Interviewer: The target is a nuclear transport factor 2 family protein from Agromyces.

Target sequence: MVMMLASPAAADPPTIDDFSETFPDVNPCTGLIHTVTIDHTFFQHHHGDRFIEHGVSSVTTSSGFEGGGTSTFVETDGAFVFRLLDVLSDEAGSRIMARAIFIADPVTGAVRVDRFDLKCVHDAS

Starting binder: DEEFFFFVFRGEDEDDSLESLRRIFSRIVERLFERLDDDDDEDVIIIMKRVEELYEQSKKVKTAKEIRRLIFILLKQFSFLLRLKKR

Backbone model:
């Protein structure tokens, strides 16, 4: 196969970085503490003065939830932006949804948007 | 060390990203502590200890990449932890 792929002239090649974390947290479905383990794969690149990182996560908990999601981390002259959505489920059909939007001024540190939502969702079947 | 002095002087413009990121990190820590308030709950104590560990780590790191990772960790855990205080 002889296919010419043109790369964007202004963008650096993305780097791939792996990171794992484990921390205790409250299970929103039970109110009990469980251990959350997250394996991240990051795709990081600079585009001009902008830093962009996309993340894909795989999440497990000691309470039997599994799932994952995506995140976006963007740093520019005018804004610092973080977005996240993770969805986990257990065998009983309960789901945990973690959603975040955080936007701040990189010069002053002032927070413009601060929305964090963690909830338990049961299927209505 | 003389290299440290020259780094600070010469890196003023190159350190804009690092300074900005440290400011963002500190602001996130402040907002997390504001939401946790003085509380004896075991889960709040666990969260506060982790935040303090990340804050102490932030004092040791020297690069924008390192600070970005700490910010990500904090915001990710923040996403999983804040439900307790909003209730």
């Amino acid at each position: 196969m002889v296919m010419m792929l043109a790369s964007p002239a202004a963008a650096d090649p993305p780097t791939i970085d792996d990171f794992s974390e484990t921390f205790p947290d409250v299970n929103p479905c039970t109110g009990l503490i469980h251990t959350v383990t997250i394996d991240h794969t990051f795709f990081q690149h600079h585009h001009g003065d902008r830093f962009i990182e996309h993340g894909v996560s795989s999440v497990t908990t000691s309470s039997g939830f599994e799932g994952g999601g995506t995140s976006t981390f963007v740093e520019t002259d005018g804004a610092f932006v973080f977005r996240l959505l993770d969805v986990l489920s257990d065998e009983a059909g309960s789901r945990i949804m973690a959603r975040a939007i955080f936007i701040a001024d990189p010069v002053t540190g002032a927070v413009r948007v601060d929305r964090f939502d963690l909830k338990c969702v049961h299927d209505a079947s | 060390d003389e290299e440290f002095f020259f780094f600070v002087f010469r890196g003023e413009d190159e350190d804009d990203s690092l300074e900005s990121l440290r400011r963002i990190f500190s602001r996130i820590v402040e907002r997390l502590f504001e939401r946790l308030d003085d509380d004896d709950d075991e889960d709040v104590i666990i969260i506060m200890k982790r935040v303090e560990e990340l804050y102490e780590q932030s004092k040791k790191v020297k690069t924008a990449k390192e600070i970005r990772r700490l910010i990500f960790i904090l915001l990710k855990q923040f996403s999983f932890l804040l439900r307790l205080k909003k209730r």

Designer: Every structure and outcome here is a computed prediction, not an assay measurement.

Interviewer: The first trial makes L75E and L81W. Binder Leu75 rests against target Phe80, Phe82, Phe102 and Phe116, and binder Leu81 against target Asp25. Would these mutations be expected to raise or lower binding?

Designer: Lower it sharply, most likely. No reliable pose emerges. Burying a charge among aromatic rings is probably costly, though the tryptophan may contribute.

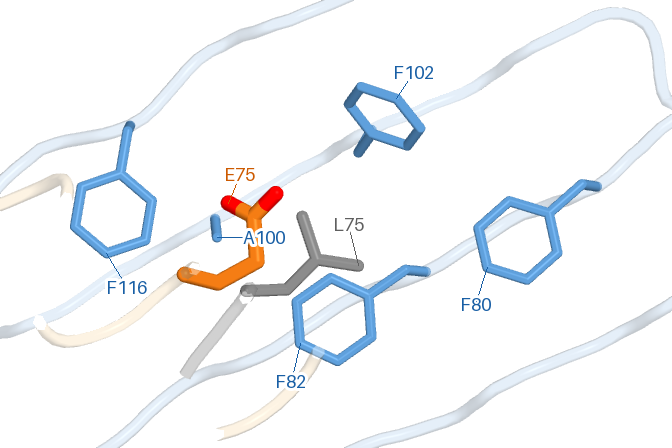
L75E near target Phe80, Phe82, Phe102 and Phe116, with the old side chain gray, the new one orange and target residues blue. These views use one predicted model apiece and draw its polar contacts as dashes; the text counts only contacts that most of the models share.

Interviewer: Binder Arg68 touches target Phe51 and Phe73 and forms a salt bridge with Glu75. Binder Gln77 hydrogen-bonds to target Glu21 and touches Phe23. True or false: R68Y with Q77P strengthens predicted binding.

Designer: False; it gets far weaker, with no dependable placement. Tyrosine cannot supply that salt bridge, and proline probably disrupts the binder's fourth helix.

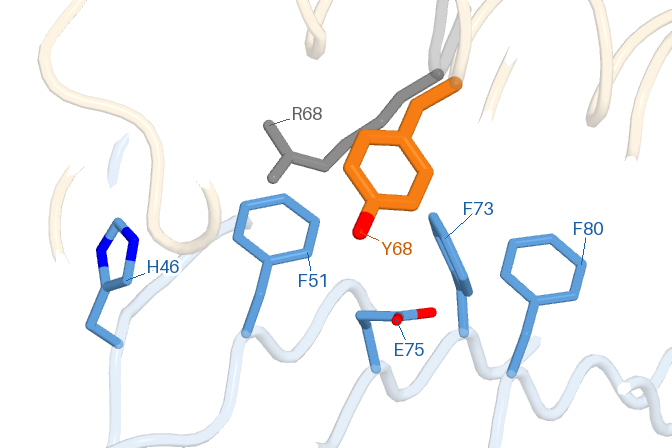
R68Y beside target Phe51, Phe73 and Glu75.

Interviewer: In which direction do L75W and Q77R, at that aromatic patch and that Glu21 hydrogen bond, push predicted binding?

Designer: Steeply downward. The tryptophan reaches target Ala100 and Ile101 but leaves Phe80, the arginine misses Glu21, and the binder shifts. The larger side chains may not fit.

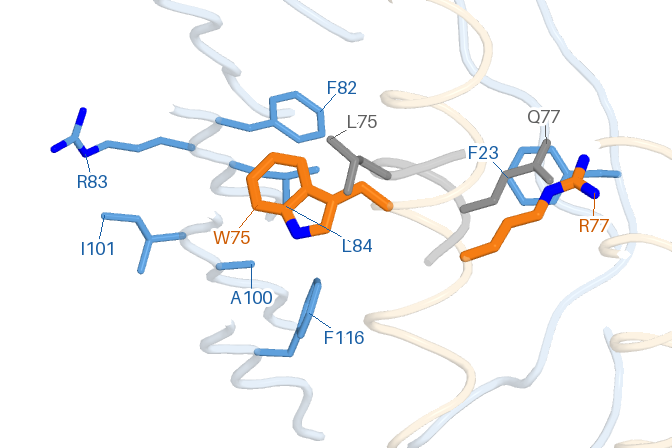
L75W and Q77R with target Phe23, Phe82, Ala100, Ile101 and Phe116.

Interviewer: Binder Arg69 pairs with target Asp17 and touches Phe19 and Phe42, while binder Arg83 touches target Leu118. How would R69K and R83T change the modelled interaction?

Designer: They would weaken it. Lysine keeps only target Phe19, though binder Lys65 takes over Asp17 and the threonine adds target Pro28. Arginine's broad, flat tip may suit this site better than charge alone.

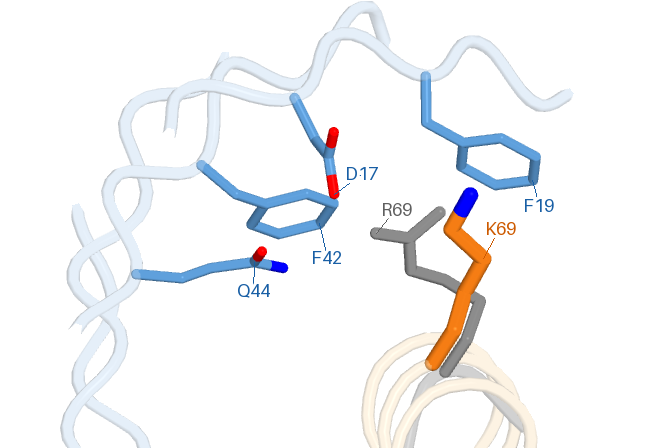
R69K near target Asp17, Phe19 and Phe42.

Interviewer: Binder Leu21, in the second helix, touches target Glu75, and Leu81, in a loop, meets target Asp25. Report the expected outcome of L21M with L81N.

Designer: Likely improved, and this becomes the parent sequence, the one later trials build on. Methionine's flexible chain adds target Phe73 and Phe80, while asparagine only grazes Asp25 and Leu118. Either the added packing or a polar group near the aspartate could help.

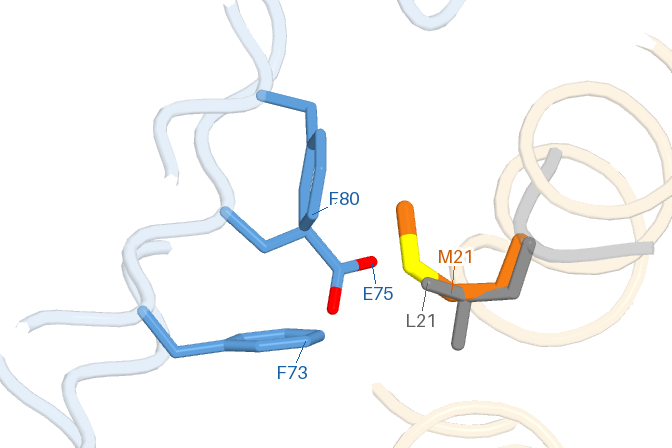
L21M beside target Phe73, Glu75 and Phe80.

Interviewer: Binder Asp13 has no steady contact, while binder Phe72 lies against target His40, Phe42, Ser71, Phe73 and Phe82. Should D13R with F72I raise or lower predicted binding?

Designer: Lower it greatly. The arginine just brushes target Asp49, and isoleucine retains only Phe42. It probably cannot span the hollow that the ring fills.

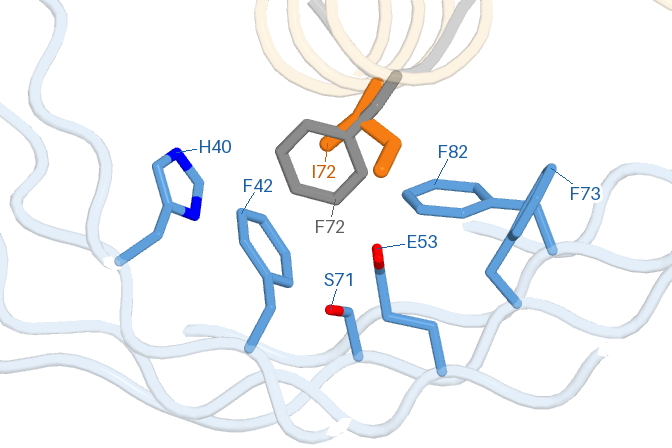
F72I among target His40, Phe42, Ser71, Phe73 and Phe82.

Interviewer: Binder Ile71 touches target Phe73 and Phe80. The binder's own Phe80 meets target Phe23, Val36, Ile38, Asp86 and Ala98. True or false: I71S with F80M strengthens predicted binding.

Designer: False; it gets much weaker. Both new residues make only glancing contacts, the pose moves, and binder Gln77 loses its hydrogen bond. Lost hydrophobic packing is the likely cause.

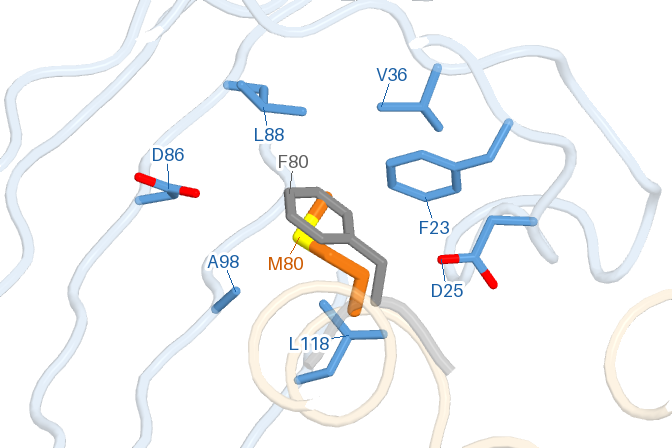
F80M near target Phe23, Val36, Asp86 and Ala98.

Interviewer: Binder Ser17 hydrogen-bonds to target Glu75, and binder Glu42 touches target Ile33. Which way do S17T and E42F push predicted binding?

Designer: Nowhere; it stays about level, and the parent sequence stands. Threonine skims target Glu75, and phenylalanine finds no steady partner. These contacts seem peripheral.

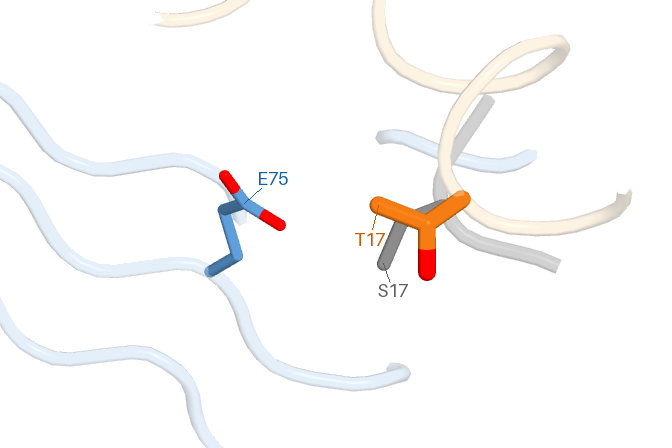
S17T beside target Glu75.

Interviewer: Binder Ile24 touches target Phe80 and Pro106, and Phe72 fills its aromatic hollow. How would I24W with F72K change the modelled interaction?

Designer: They would weaken it severely, leaving no credible pose. Lysine, like isoleucine, probably cannot replace that ring, and tryptophan may crowd its neighbours.

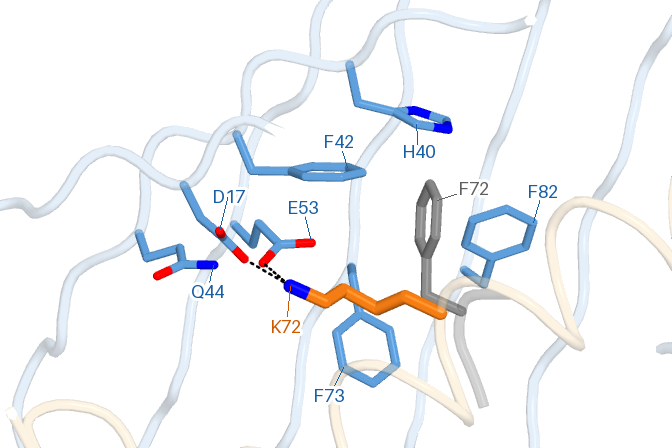
F72K among target His40, Phe42, Phe73 and Phe82.

Interviewer: Binder Ile28 touches target Phe102, and binder Phe78 grazes target Phe116. What is the expected outcome of I28F with F78V?

Designer: Likely improved, so both enter the parent sequence. The new ring reaches target Val111 and Phe116 as well as Phe102, and valine settles against Phe116. The smaller residue may make room for the larger, but their contributions cannot be separated.

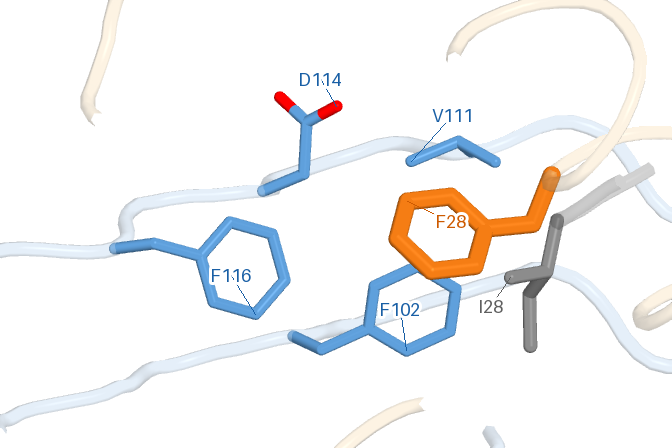
I28F beside target Phe102, Val111 and Phe116.

Interviewer: Binder Leu75 sits in its aromatic patch, while binder Ser79 lightly contacts target Phe82, Leu84, Ala98, Ala100, Phe116 and Leu118. Would L75F with S79T be expected to raise or lower binding?

Designer: Lower it substantially, most likely. Phenylalanine keeps leucine's partners, and threonine presses on target Leu84, Ala98 and Arg99. However, binder Ile71 loses target Phe80 and binder Phe72 loses target Phe73, suggesting that extra bulk unseats the helix.

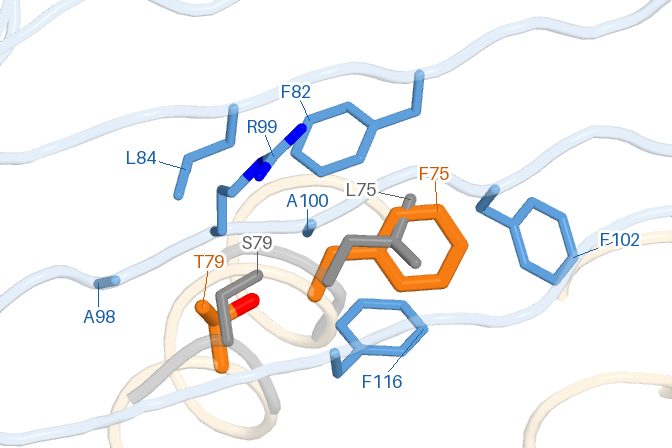
L75F and S79T with target Phe82, Leu84, Ala98, Phe102 and Phe116.

Interviewer: Binder Lys76 lies along target Ile38, His40 and Leu84 and pairs with Asp86. Binder Phe80 touches target Phe23, Ile38, Asp86 and Ala98. True or false: K76I with F80L strengthens predicted binding.

Designer: False; it gets far weaker. Isoleucine keeps only target Leu84, and leucine moves to Phe116. Losing the salt bridge and the ring's packing could both matter.

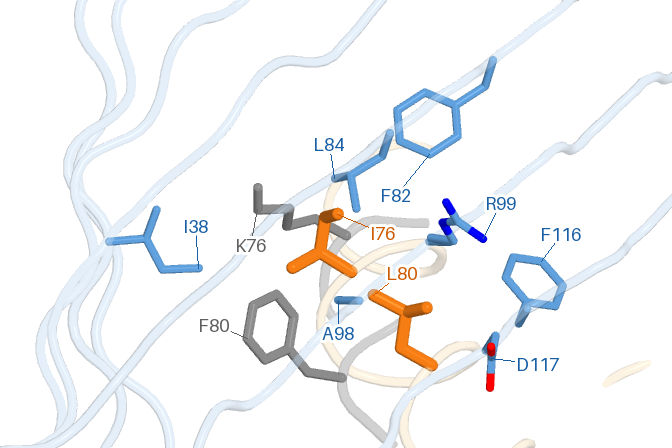
F80L and K76I with target Ile38, Leu84, Ala98 and Phe116.

Interviewer: Binder Arg35 forms a salt bridge with target Asp114, and Leu75 nestles among the target's phenylalanines. Where do R35A and L75W push predicted binding?

Designer: Far downward, without a trustworthy pose. Alanine removes the charge, and tryptophan may again be too large.

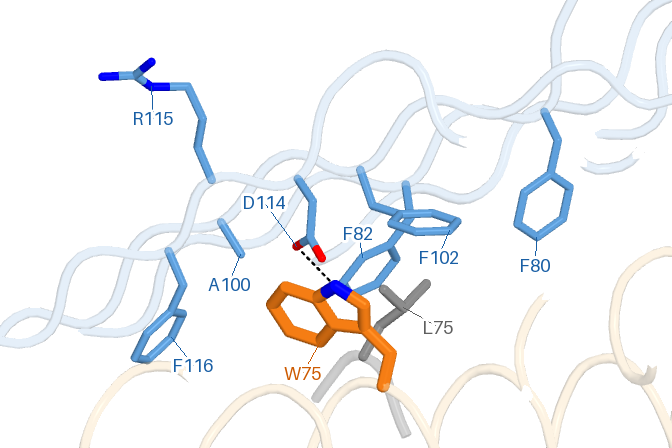
L75W near target Phe80, Phe82, Phe102 and Phe116.

Interviewer: How would L75F and K76I, at the aromatic patch and the salt bridge to target Asp86, change the modelled interaction?

Designer: They would weaken it greatly. The binder shifts, phenylalanine trades target Phe80 for Phe73, and isoleucine touches only Phe23. Probably neither shape suits its site.

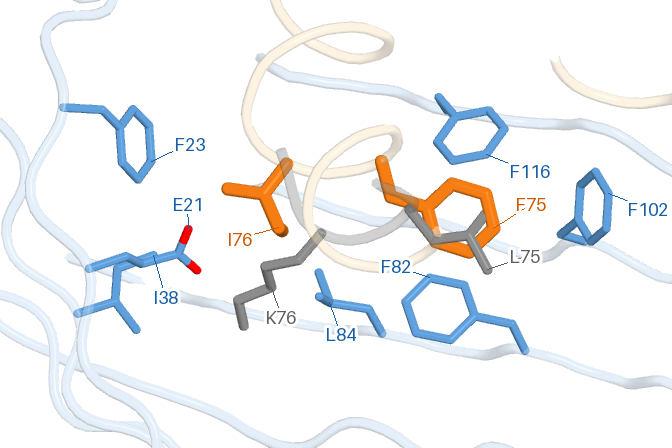
L75F and K76I with target Phe23, Ile38, Phe82, Phe102 and Phe116.

Interviewer: Binder Arg50 grazes target Phe23 and Pro24, and Gln77 bonds to target Glu21. Report the expected outcome of R50N with Q77K.

Designer: Likely much impaired. Asparagine skims target Pro24. Lysine keeps Phe23 but does not engage Glu21, despite their opposite charges, and binder Phe80 loses target Phe23 and Ile38. Glutamine's geometry may matter more than charge.

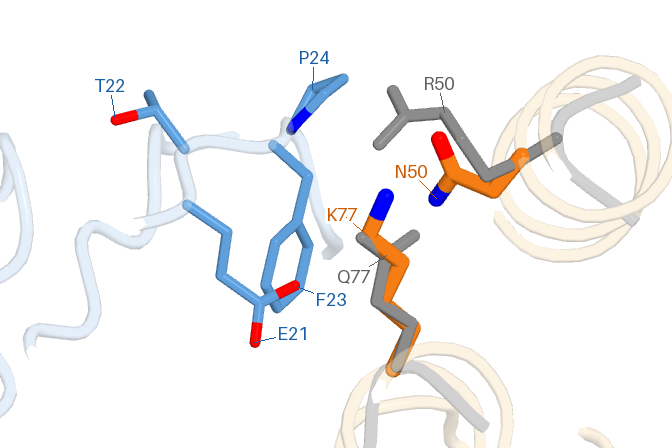
Q77K and R50N near target Glu21, Phe23 and Pro24.

Interviewer: Binder Leu82, in the loop, touches target Val26, Pro28 and Leu118. Would L82P, together with Q77K at the Glu21 contact, raise or lower predicted binding?

Designer: Lower it sharply. Proline loses target Pro28, and lysine bonds to the Pro24 backbone instead of Glu21. Binder Phe80 loses the same partners as before, which casts suspicion on the shared lysine.

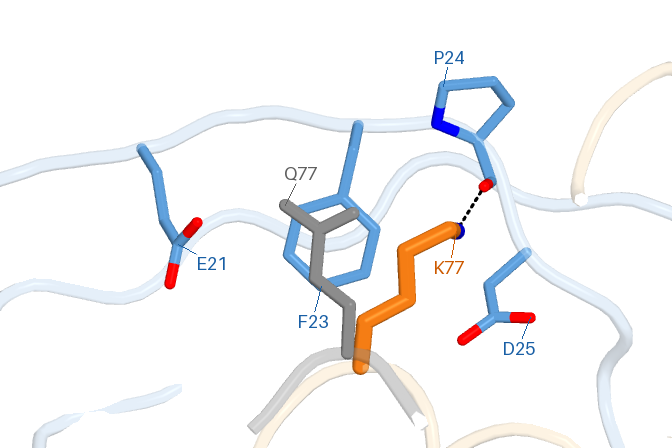
Q77K beside target Glu21, Phe23 and Pro24.

Interviewer: Binder Lys85 brushes target Phe116, Asp117 and Leu118, and Phe80 occupies its site by target Phe23 and Ile38. True or false: F80L with K85H strengthens predicted binding.

Designer: False; it gets much weaker. Histidine hydrogen-bonds to the backbone of those same residues, but leucine keeps only target Phe23, and binder Ile71 and Phe72 lose target Phe73. New bonds at the edge apparently cannot offset poorer central packing.

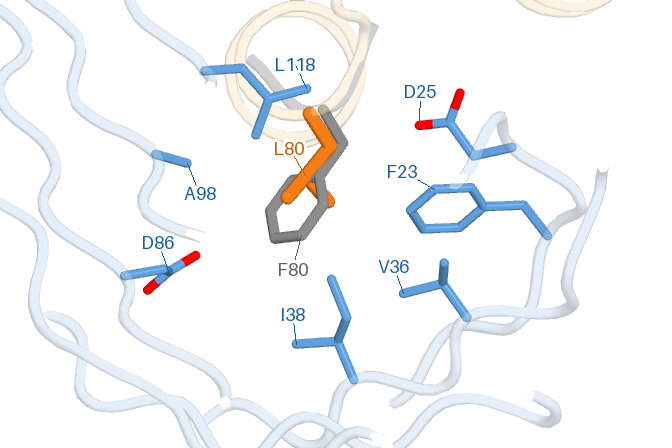
F80L near target Phe23, Ile38, Asp86 and Ala98.

Interviewer: Which design comes out best?

Designer: The one carrying L21M, I28F, F78V and L81N. It is predicted to bind far better than the start, with a confidently modelled interface.

Final binder: DEEFFFFVFRGEDEDDSLESMRRIFSRFVERLFERLDDDDDEDVIIIMKRVEELYEQSKKVKTAKEIRRLIFILLKQVSFNLRLKKR

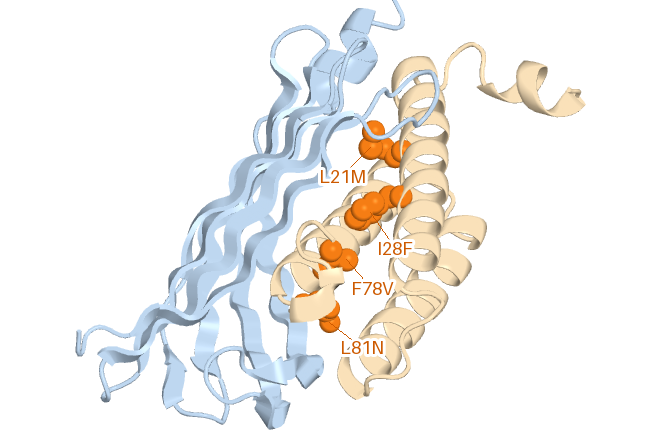
The final complex, with the target pale blue, the binder pale orange and side chains that differ from the start as orange spheres.

Interviewer: What does this target want from a binder?

Designer: The predictions favor a closely fitted helix across its aromatic strands, with phenylalanine at binder positions 72 and 80, leucine at 75 and isoleucine at 71. Around that core, they favor binder Arg68, Arg69, Lys76 and Gln77, paired with target Glu75, Asp17, Asp86 and Glu21 respectively. The second helix adds Arg31 and Arg35 against target Asp114, plus hydrophobic packing from Met21, Ile24 and Phe28. Small Val78 and polar Asn81 accompany those gains in packing.

Since mutations come in pairs, individual preferences are inferences. Still, the predictions argue against charge or extra bulk at 75, losing the rings at 72 and 80, shortening Lys76, and putting proline or a positive side chain at 77.